The target is an HPr family phosphocarrier protein from an unclassified Arthrobacter.

Target sequence: MYTRKATVAASVGLHARPAAVFVRAVNQTGLPVTLTKDGTAIVDGRSLLEVMSADFRHGTVVEIAVGTCDADEKAIRKAVDHLADLLHTDLTDPS

Starting nanobody, numbered sequentially along the chain: QVQLVESGGGLVQTGGSLRLSCAASGRTSSILAMGWFRQAPGKEREFVSSIDVSDGTTFYANSVKGRFTISRDNAKNTVYLQMNSLKAEDTAVYYCAALVRVLLPNGSTTLEVYWGQGTQVTVSS

Here is the predicted structure of the unmutated complex.
Amino acid sequence: MYTRKATVAASVGLHARPAAVFVRAVNQTGLPVTLTKDGTAIVDGRSLLEVMSADFRHGTVVEIAVGTCDADEKAIRKAVDHLADLLHTDLTDPS
Amino acid sequence: QVQLVESGGGLVQTGGSLRLSCAASGRTSSILAMGWFRQAPGKEREFVSSIDVSDGTTFYANSVKGRFTISRDNAKNTVYLQMNSLKAEDTAVYYCAALVRVLLPNGSTTLEVYWGQGTQVTVSS
Repeated sequence: MYTRKATVAASVGLHARPAAVFVRAVNQTGLPVTLTKDGTAIVDGRSLLEVMSADFRHGTVVEIAVGTCDADEKAIRKAVDHLADLLHTDLTDPS
Repeated sequence: QVQLVESGGGLVQTGGSLRLSCAASGRTSSILAMGWFRQAPGKEREFVSSIDVSDGTTFYANSVKGRFTISRDNAKNTVYLQMNSLKAEDTAVYYCAALVRVLLPNGSTTLEVYWGQGTQVTVSS
């Protein structure tokens, strides 16, 4: 299973606009992306309510993974790497 | 502001069913999603289920998939959690939550999560 750790760079954490930007990117992948931190429960990255409620603060190391799906391994790796790189930004660009 | 009031909690036997309700009031047109979280004694609050207002997309924690169903009455701004095949580990205080778009004094918007006061669910064997 391919996973990647990334540190939340946004100063406000994954809340409000940064959270909305990140969750939109997750949903654009079409994949069942999951997030975890420090042994906490797995968070569904497609749910903005769930992501904001998990309180991923600035500086938190988040593990990004993809749940069970039929997607190609290269596509999964590409999506996870993209999302990890996105977490290293301030998440202010609504692309 | 948004206010959330939960109801429907109580005592039920293992294998039984309960239906929780959460009524939203106030600026309900600003609600983007509603859902349920629960907290058992000595444990952290955990996600149970949610529903997106715009398209009705639902999410479930793995521990409740196949047993719990979330639904929403659009006309009443009320969400329901149908809980079937209840187990002792489902015993917790259940909190309703809402994701709300809030207008700031400077004219911009932000997102906030509002919480209800909770309703107790006790599953006895």

All structures and binding effects described here are computed predictions, not experimental measurements.

Problem: The starting nanobody is the parent sequence. What happens with S to K at position 50, L to I at 99 and L to Y at 111?

Solution: Predicted binding is far weaker, and the design has no reliable pose. In the parent's CDR3, L99 rests on target L48, L49 and M52, and L111 on target A16 and M52, while S50 in CDR2 grazes target S47 and L49. Reshaping this hydrophobic contact and adding a charge nearby may spoil the fit.

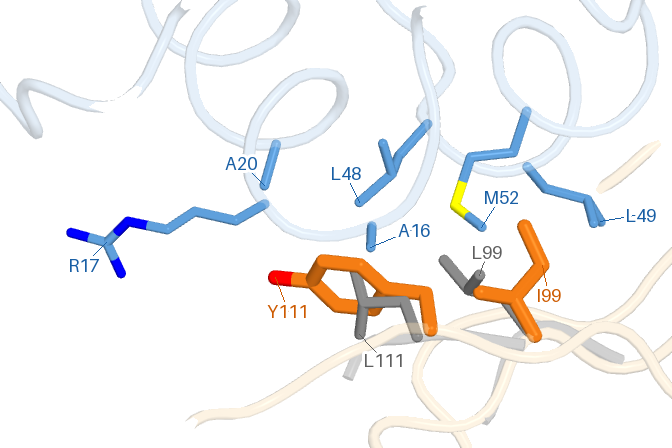
Swaps L to Y at 111 and L to I at 99 are overlaid on the parent's pose near target A16, L48, L49 and M52, with old side chains gray, new ones orange and target residues blue. Each close-up shows one of several predicted models, with close polar atoms joined by dashes; the discussion ignores those that don't recur across predictions.

Problem: What does D to N at position 55, in CDR2, do?

Solution: Computed binding goes down sharply, with no dependable pose. The swap removes a negative charge, but D55 has no steady contact with the target, so the contacts do not explain the loss.

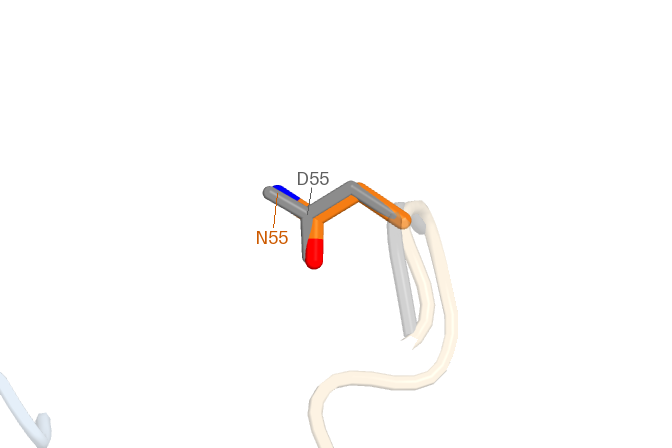
D to N at 55 is overlaid on the parent's pose, with no target residue close enough to draw.

Problem: How does CDR3 take L to M at position 111, E to W at 112 and V to Q at 113?

Solution: Predicted affinity decreases greatly, and the binder's placement becomes uncertain. The parent's L111 and V113 both lean on target M52, which E112 only brushes, and V113 also meets target L49. A polar glutamine may suit that greasy surface poorly, though any of the swaps could be responsible.

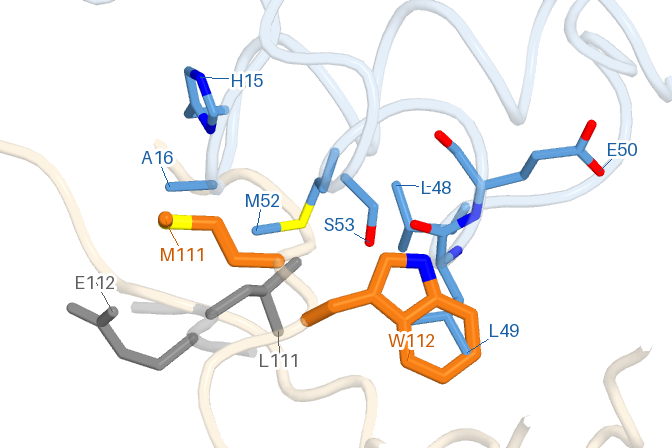
L to M at 111 and E to W at 112 are overlaid on the parent's pose near target A16, L49 and M52.

Problem: What follows from A to F at position 33, A to Y at 97 and E to L at 112?

Solution: The predicted effect is strongly negative, and no clear pose emerges. Binder A33 in CDR1 sits against target L49, and A97 in CDR3 lightly touches it. Aromatic rings in place of these methyl groups could crowd out that leucine.

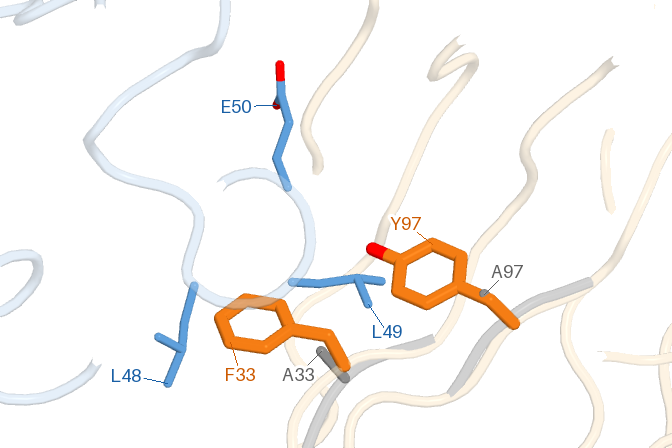
A to F at 33 and A to Y at 97 are overlaid on the parent's pose near target L48, L49 and E50.

Problem: How does a design fare with S to D at position 50, F to H at 59 and L to F at 111?

Solution: Computed binding goes down. Binder D50 gains a hydrogen bond to target S47 and presses on L49, while F111 adds target A20 and L48 to the leucine's contacts. In CDR2, however, F59 covers target D44, R46 and S47, and H59 keeps only S47. That loss, or the cost of burying an aspartate, may outweigh the gains.

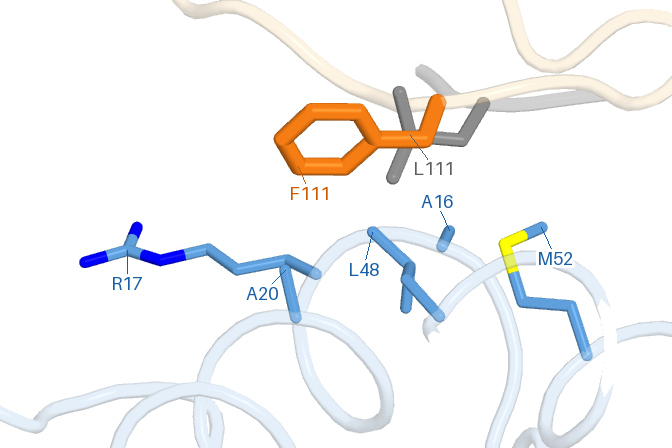
L to F at 111 is shown with target A16, A20, L48 and M52.

Problem: What about A to P at position 97 alone?

Solution: Predicted binding is much weaker. Proline sits more fully against target L49 than alanine does, so this contact does not explain the result. It also lacks a backbone NH and may distort the strand leading into CDR3.

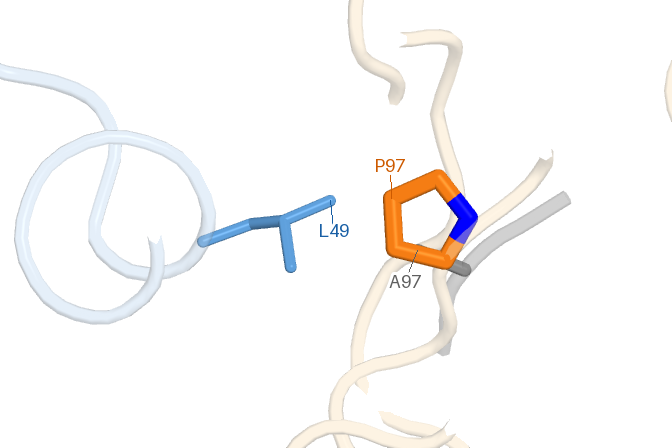
A to P at 97 is shown beside target L49.

Problem: What comes of T to L at position 110 and E to S at 112?

Solution: Predicted affinity decreases steeply. Binder T110's faint contact with target A16 disappears, and S112 skims target M52 just as the glutamate does. Such small changes hardly account for the drop, so these residues may help shape CDR3.

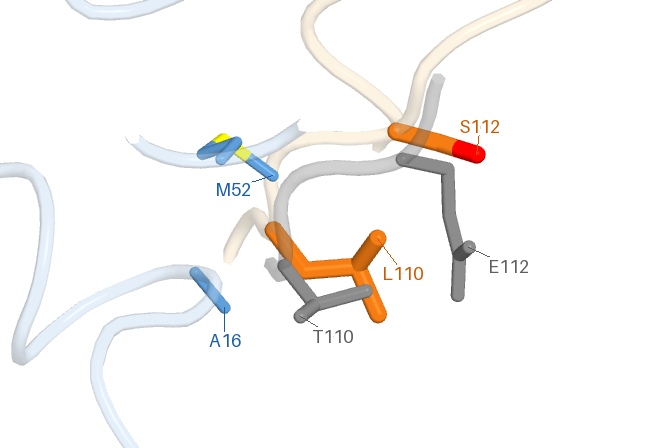
E to S at 112 and T to L at 110 are shown with target A16 and M52.

Problem: What is the effect of L to K at position 111 by itself?

Solution: The predicted effect is negative. The lysine lies against target L48 and gives up the leucine's contacts with A16 and M52. A flexible, charged side chain probably covers this nonpolar patch less well.

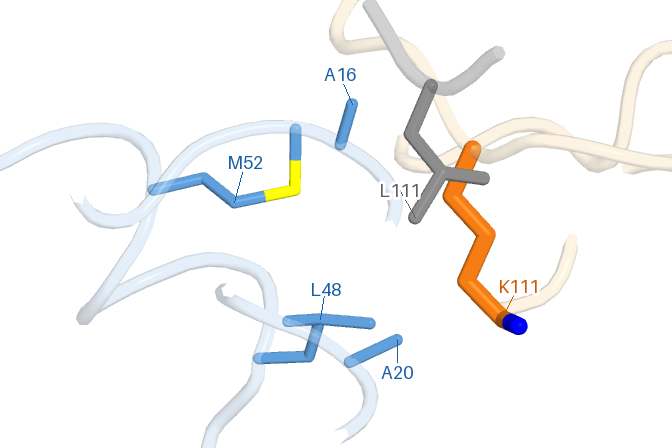
L to K at 111 is shown with target A16, A20, L48 and M52.

Problem: How does F to W at position 59 compare with the parent sequence?

Solution: Computed binding goes down. Tryptophan keeps the contacts with target D44, R46 and S47, but binder A33 loses its contact with target L49. The larger ring may nudge the binder out of its seat.

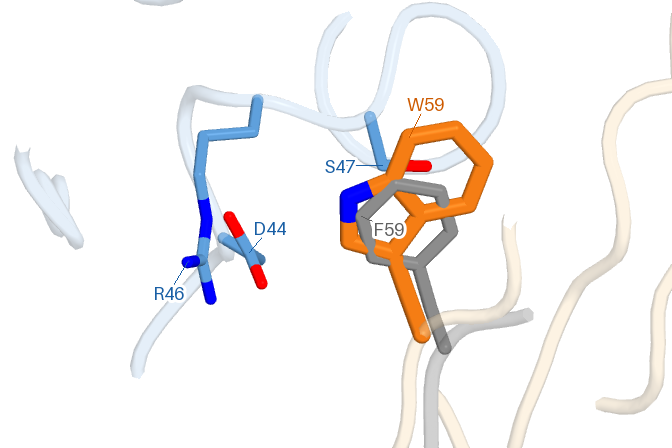
F to W at 59 is shown with target D44, R46 and S47.

Problem: What happens with F to E at position 59, T to I at 110 and V to E at 113?

Solution: Predicted binding is far weaker, without a trustworthy pose. One glutamate replaces the ring beside acidic target D44, and the other replaces the valine on target L49 and M52. Charge repulsion and burial of a charge are both plausible costs, and the part played by I110 is unknown.

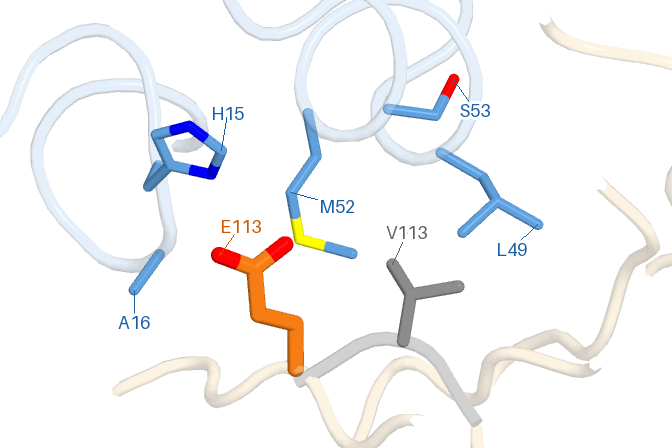
V to E at 113 is shown with target L49, M52 and S53.

Problem: What do G to N at position 35 and L to V at 99 do together?

Solution: Predicted affinity decreases greatly, and the model cannot settle on a pose. Binder G35 in CDR1 just touches target L49, so a side chain there may intrude. Valine may also be too short to match L99's reach to target L48, L49 and M52.

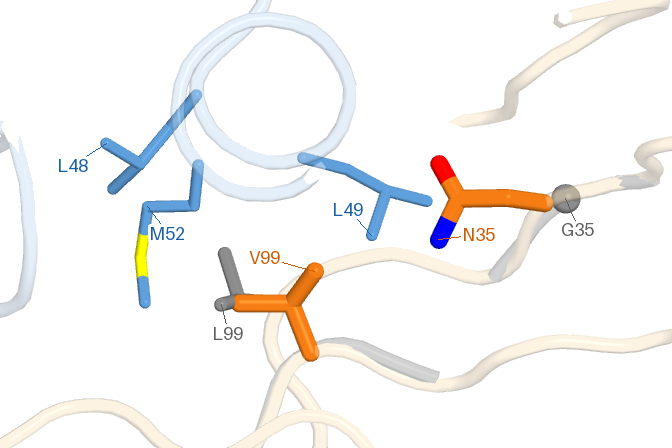
L to V at 99 and G to N at 35 are overlaid on the parent's pose near target L48, L49 and M52.

Problem: How does a design fare with G to R at position 35, F to Y at 59 and V to L at 113?

Solution: Computed binding goes down a long way, leaving no convincing pose. The swaps at 59 and 113 are chemically mild, though both alter residues that contact the target. A long, charged arginine beside target L49 is a likely problem, but its effect is not isolated.

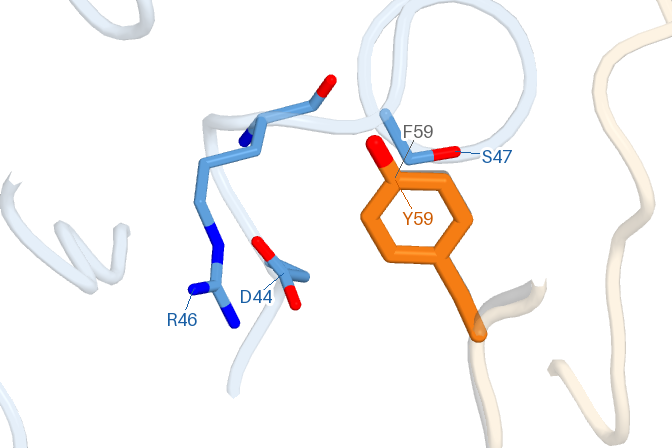
F to Y at 59 is overlaid on the parent's pose near target D44, R46 and S47.

Problem: What results from F to W at position 59 with L to R at 99?

Solution: The predicted effect is strongly negative, and the pose is unresolved. Tryptophan alone causes a smaller loss, which suggests that arginine adds to the harm. It would bring a charge to where the parent's leucine meets hydrophobic target L48, L49 and M52.

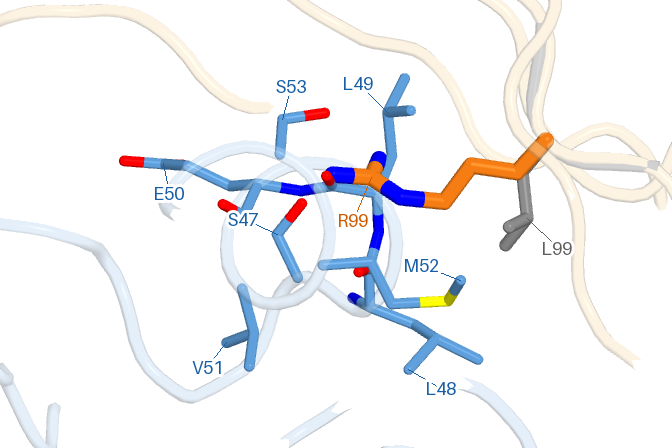
L to R at 99 is overlaid on the parent's pose near target L48, L49 and M52.

Problem: What happens with T to R at position 57 and N to D at 106?

Solution: Predicted binding is stronger, and this design becomes the parent sequence. Binder T57 in CDR2 has no steady target contact, whereas the longer R57 reaches target N27 with a hydrogen bond. Position 106 in CDR3 makes no lasting contact either way. The new bond is a plausible cause, although the swaps are not tested separately.

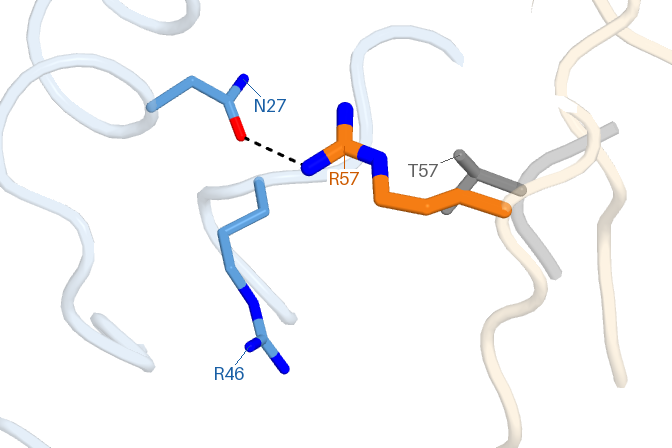
T to R at 57 is shown with target N27 and R46.

Problem: On this parent, what do G to Q at position 35 and E to D at 112 do?

Solution: Predicted affinity decreases sharply, with no reliable placement of the binder. Glutamine adds bulk where glycine may leave room for target L49. Aspartate shortens a side chain that only grazes target M52, and it could also contribute.

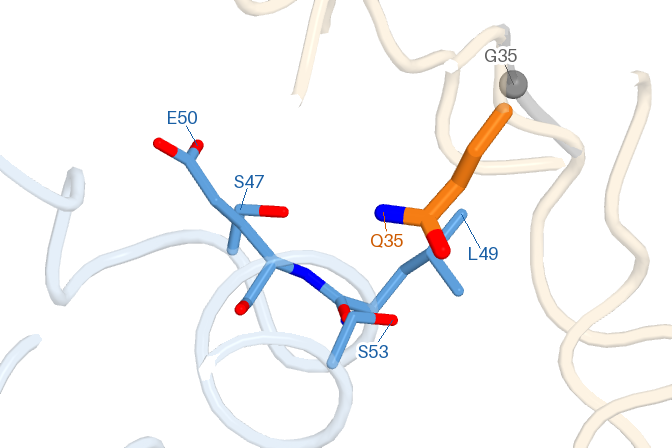
G to Q at 35 is overlaid on the parent's pose near target S47, L49, E50 and S53.

Problem: What does D to E at position 52, in CDR2, do?

Solution: Computed binding goes up, and the swap is carried into the parent sequence. Binder D52 has no steady target contact, while E52 lightly touches target R46, S47 and L48. The extra methylene may bring its negative charge nearer that arginine, though no salt bridge is seen.

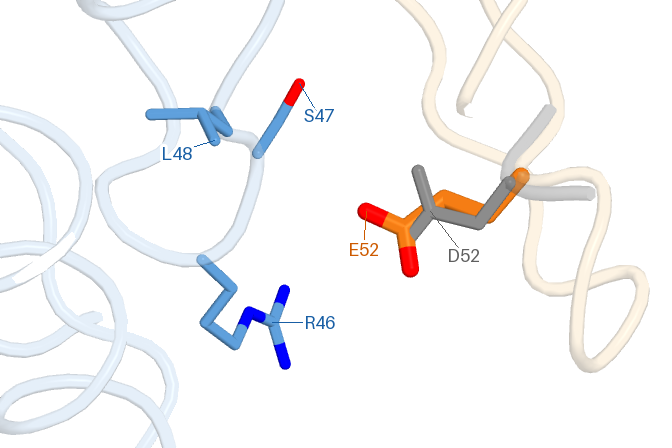
D to E at 52 is shown with target R46, S47 and L48.

Problem: What about G to I at position 35 alone?

Solution: Predicted binding is much weaker, and no credible pose remains. Even a hydrophobic side chain does poorly beside target L49. Together with the asparagine, arginine and glutamine designs, this suggests that the position has too little space.

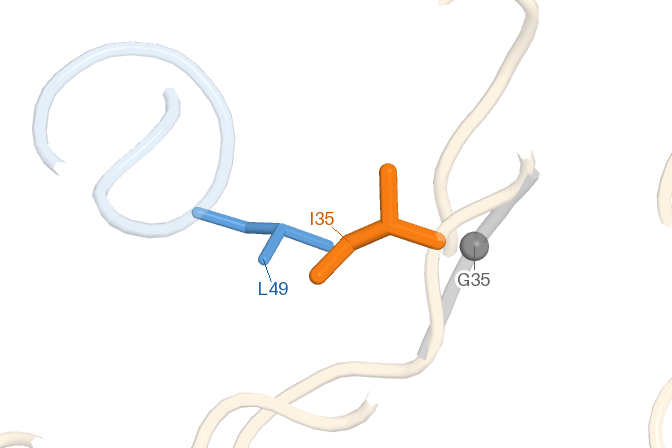
G to I at 35 is overlaid on the parent's pose beside target L49.

Problem: What comes of D to N at position 55, P to G at 105 and V to I at 113?

Solution: The predicted effect is positive, and all three swaps are kept. Binder I113 retains the valine's contacts with target L49 and M52 and adds S53, perhaps filling the space better, though the credit cannot be assigned. Positions 55 and 105 make no steady target contact before or after. Since D to N at 55 alone does badly in the starting nanobody, its effect may depend on the surrounding sequence.

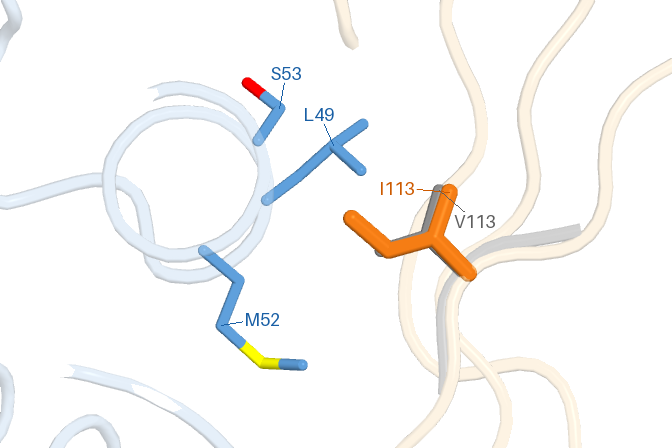
V to I at 113 is shown with target L49, M52 and S53.

This last design is the best overall, with a confidently modelled interface and far stronger predicted binding than the start. It carries E52, N55, R57, G105, D106 and I113.

Final sequence: QVQLVESGGGLVQTGGSLRLSCAASGRTSSILAMGWFRQAPGKEREFVSSIEVSNGRTFYANSVKGRFTISRDNAKNTVYLQMNSLKAEDTAVYYCAALVRVLLGDGSTTLEIYWGQGTQVTVSS

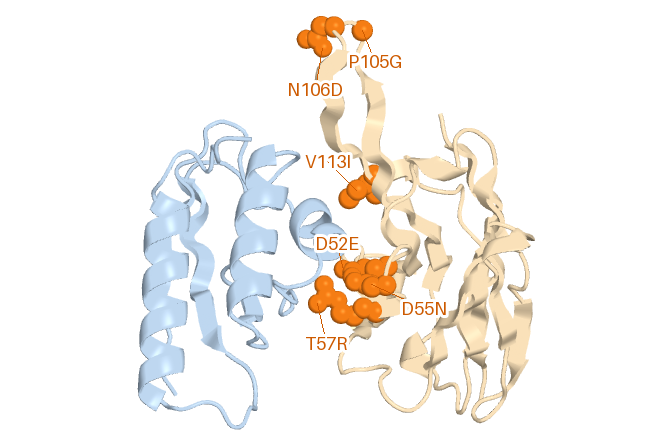
The final complex shows the target in pale blue, the binder in pale orange and side chains that differ from the start as orange spheres.

Against this target, the predictions favor close hydrophobic cover of L48, L49 and M52. Binder L99 meets all three, L111 spans target A16 and M52, and I113 lies on target L49, M52 and S53. In the binder's framework, F37 rests on target L49 and S53, and F47 on target E50, though neither is varied here.

Along the polar edge, the predictions favor phenylalanine at binder position 59, over target D44, R46 and S47, and glutamate at 52. The best design also has arginine at 57, hydrogen bonded to target N27 and the backbone of target R46.

The predictions argue against bulk at binder position 35, proline at 97, tryptophan at 59 and lysine at 111. With less certainty, because those swaps come in groups, they also favor keeping A33, L99 and E112 and avoiding polar or charged side chains at 113.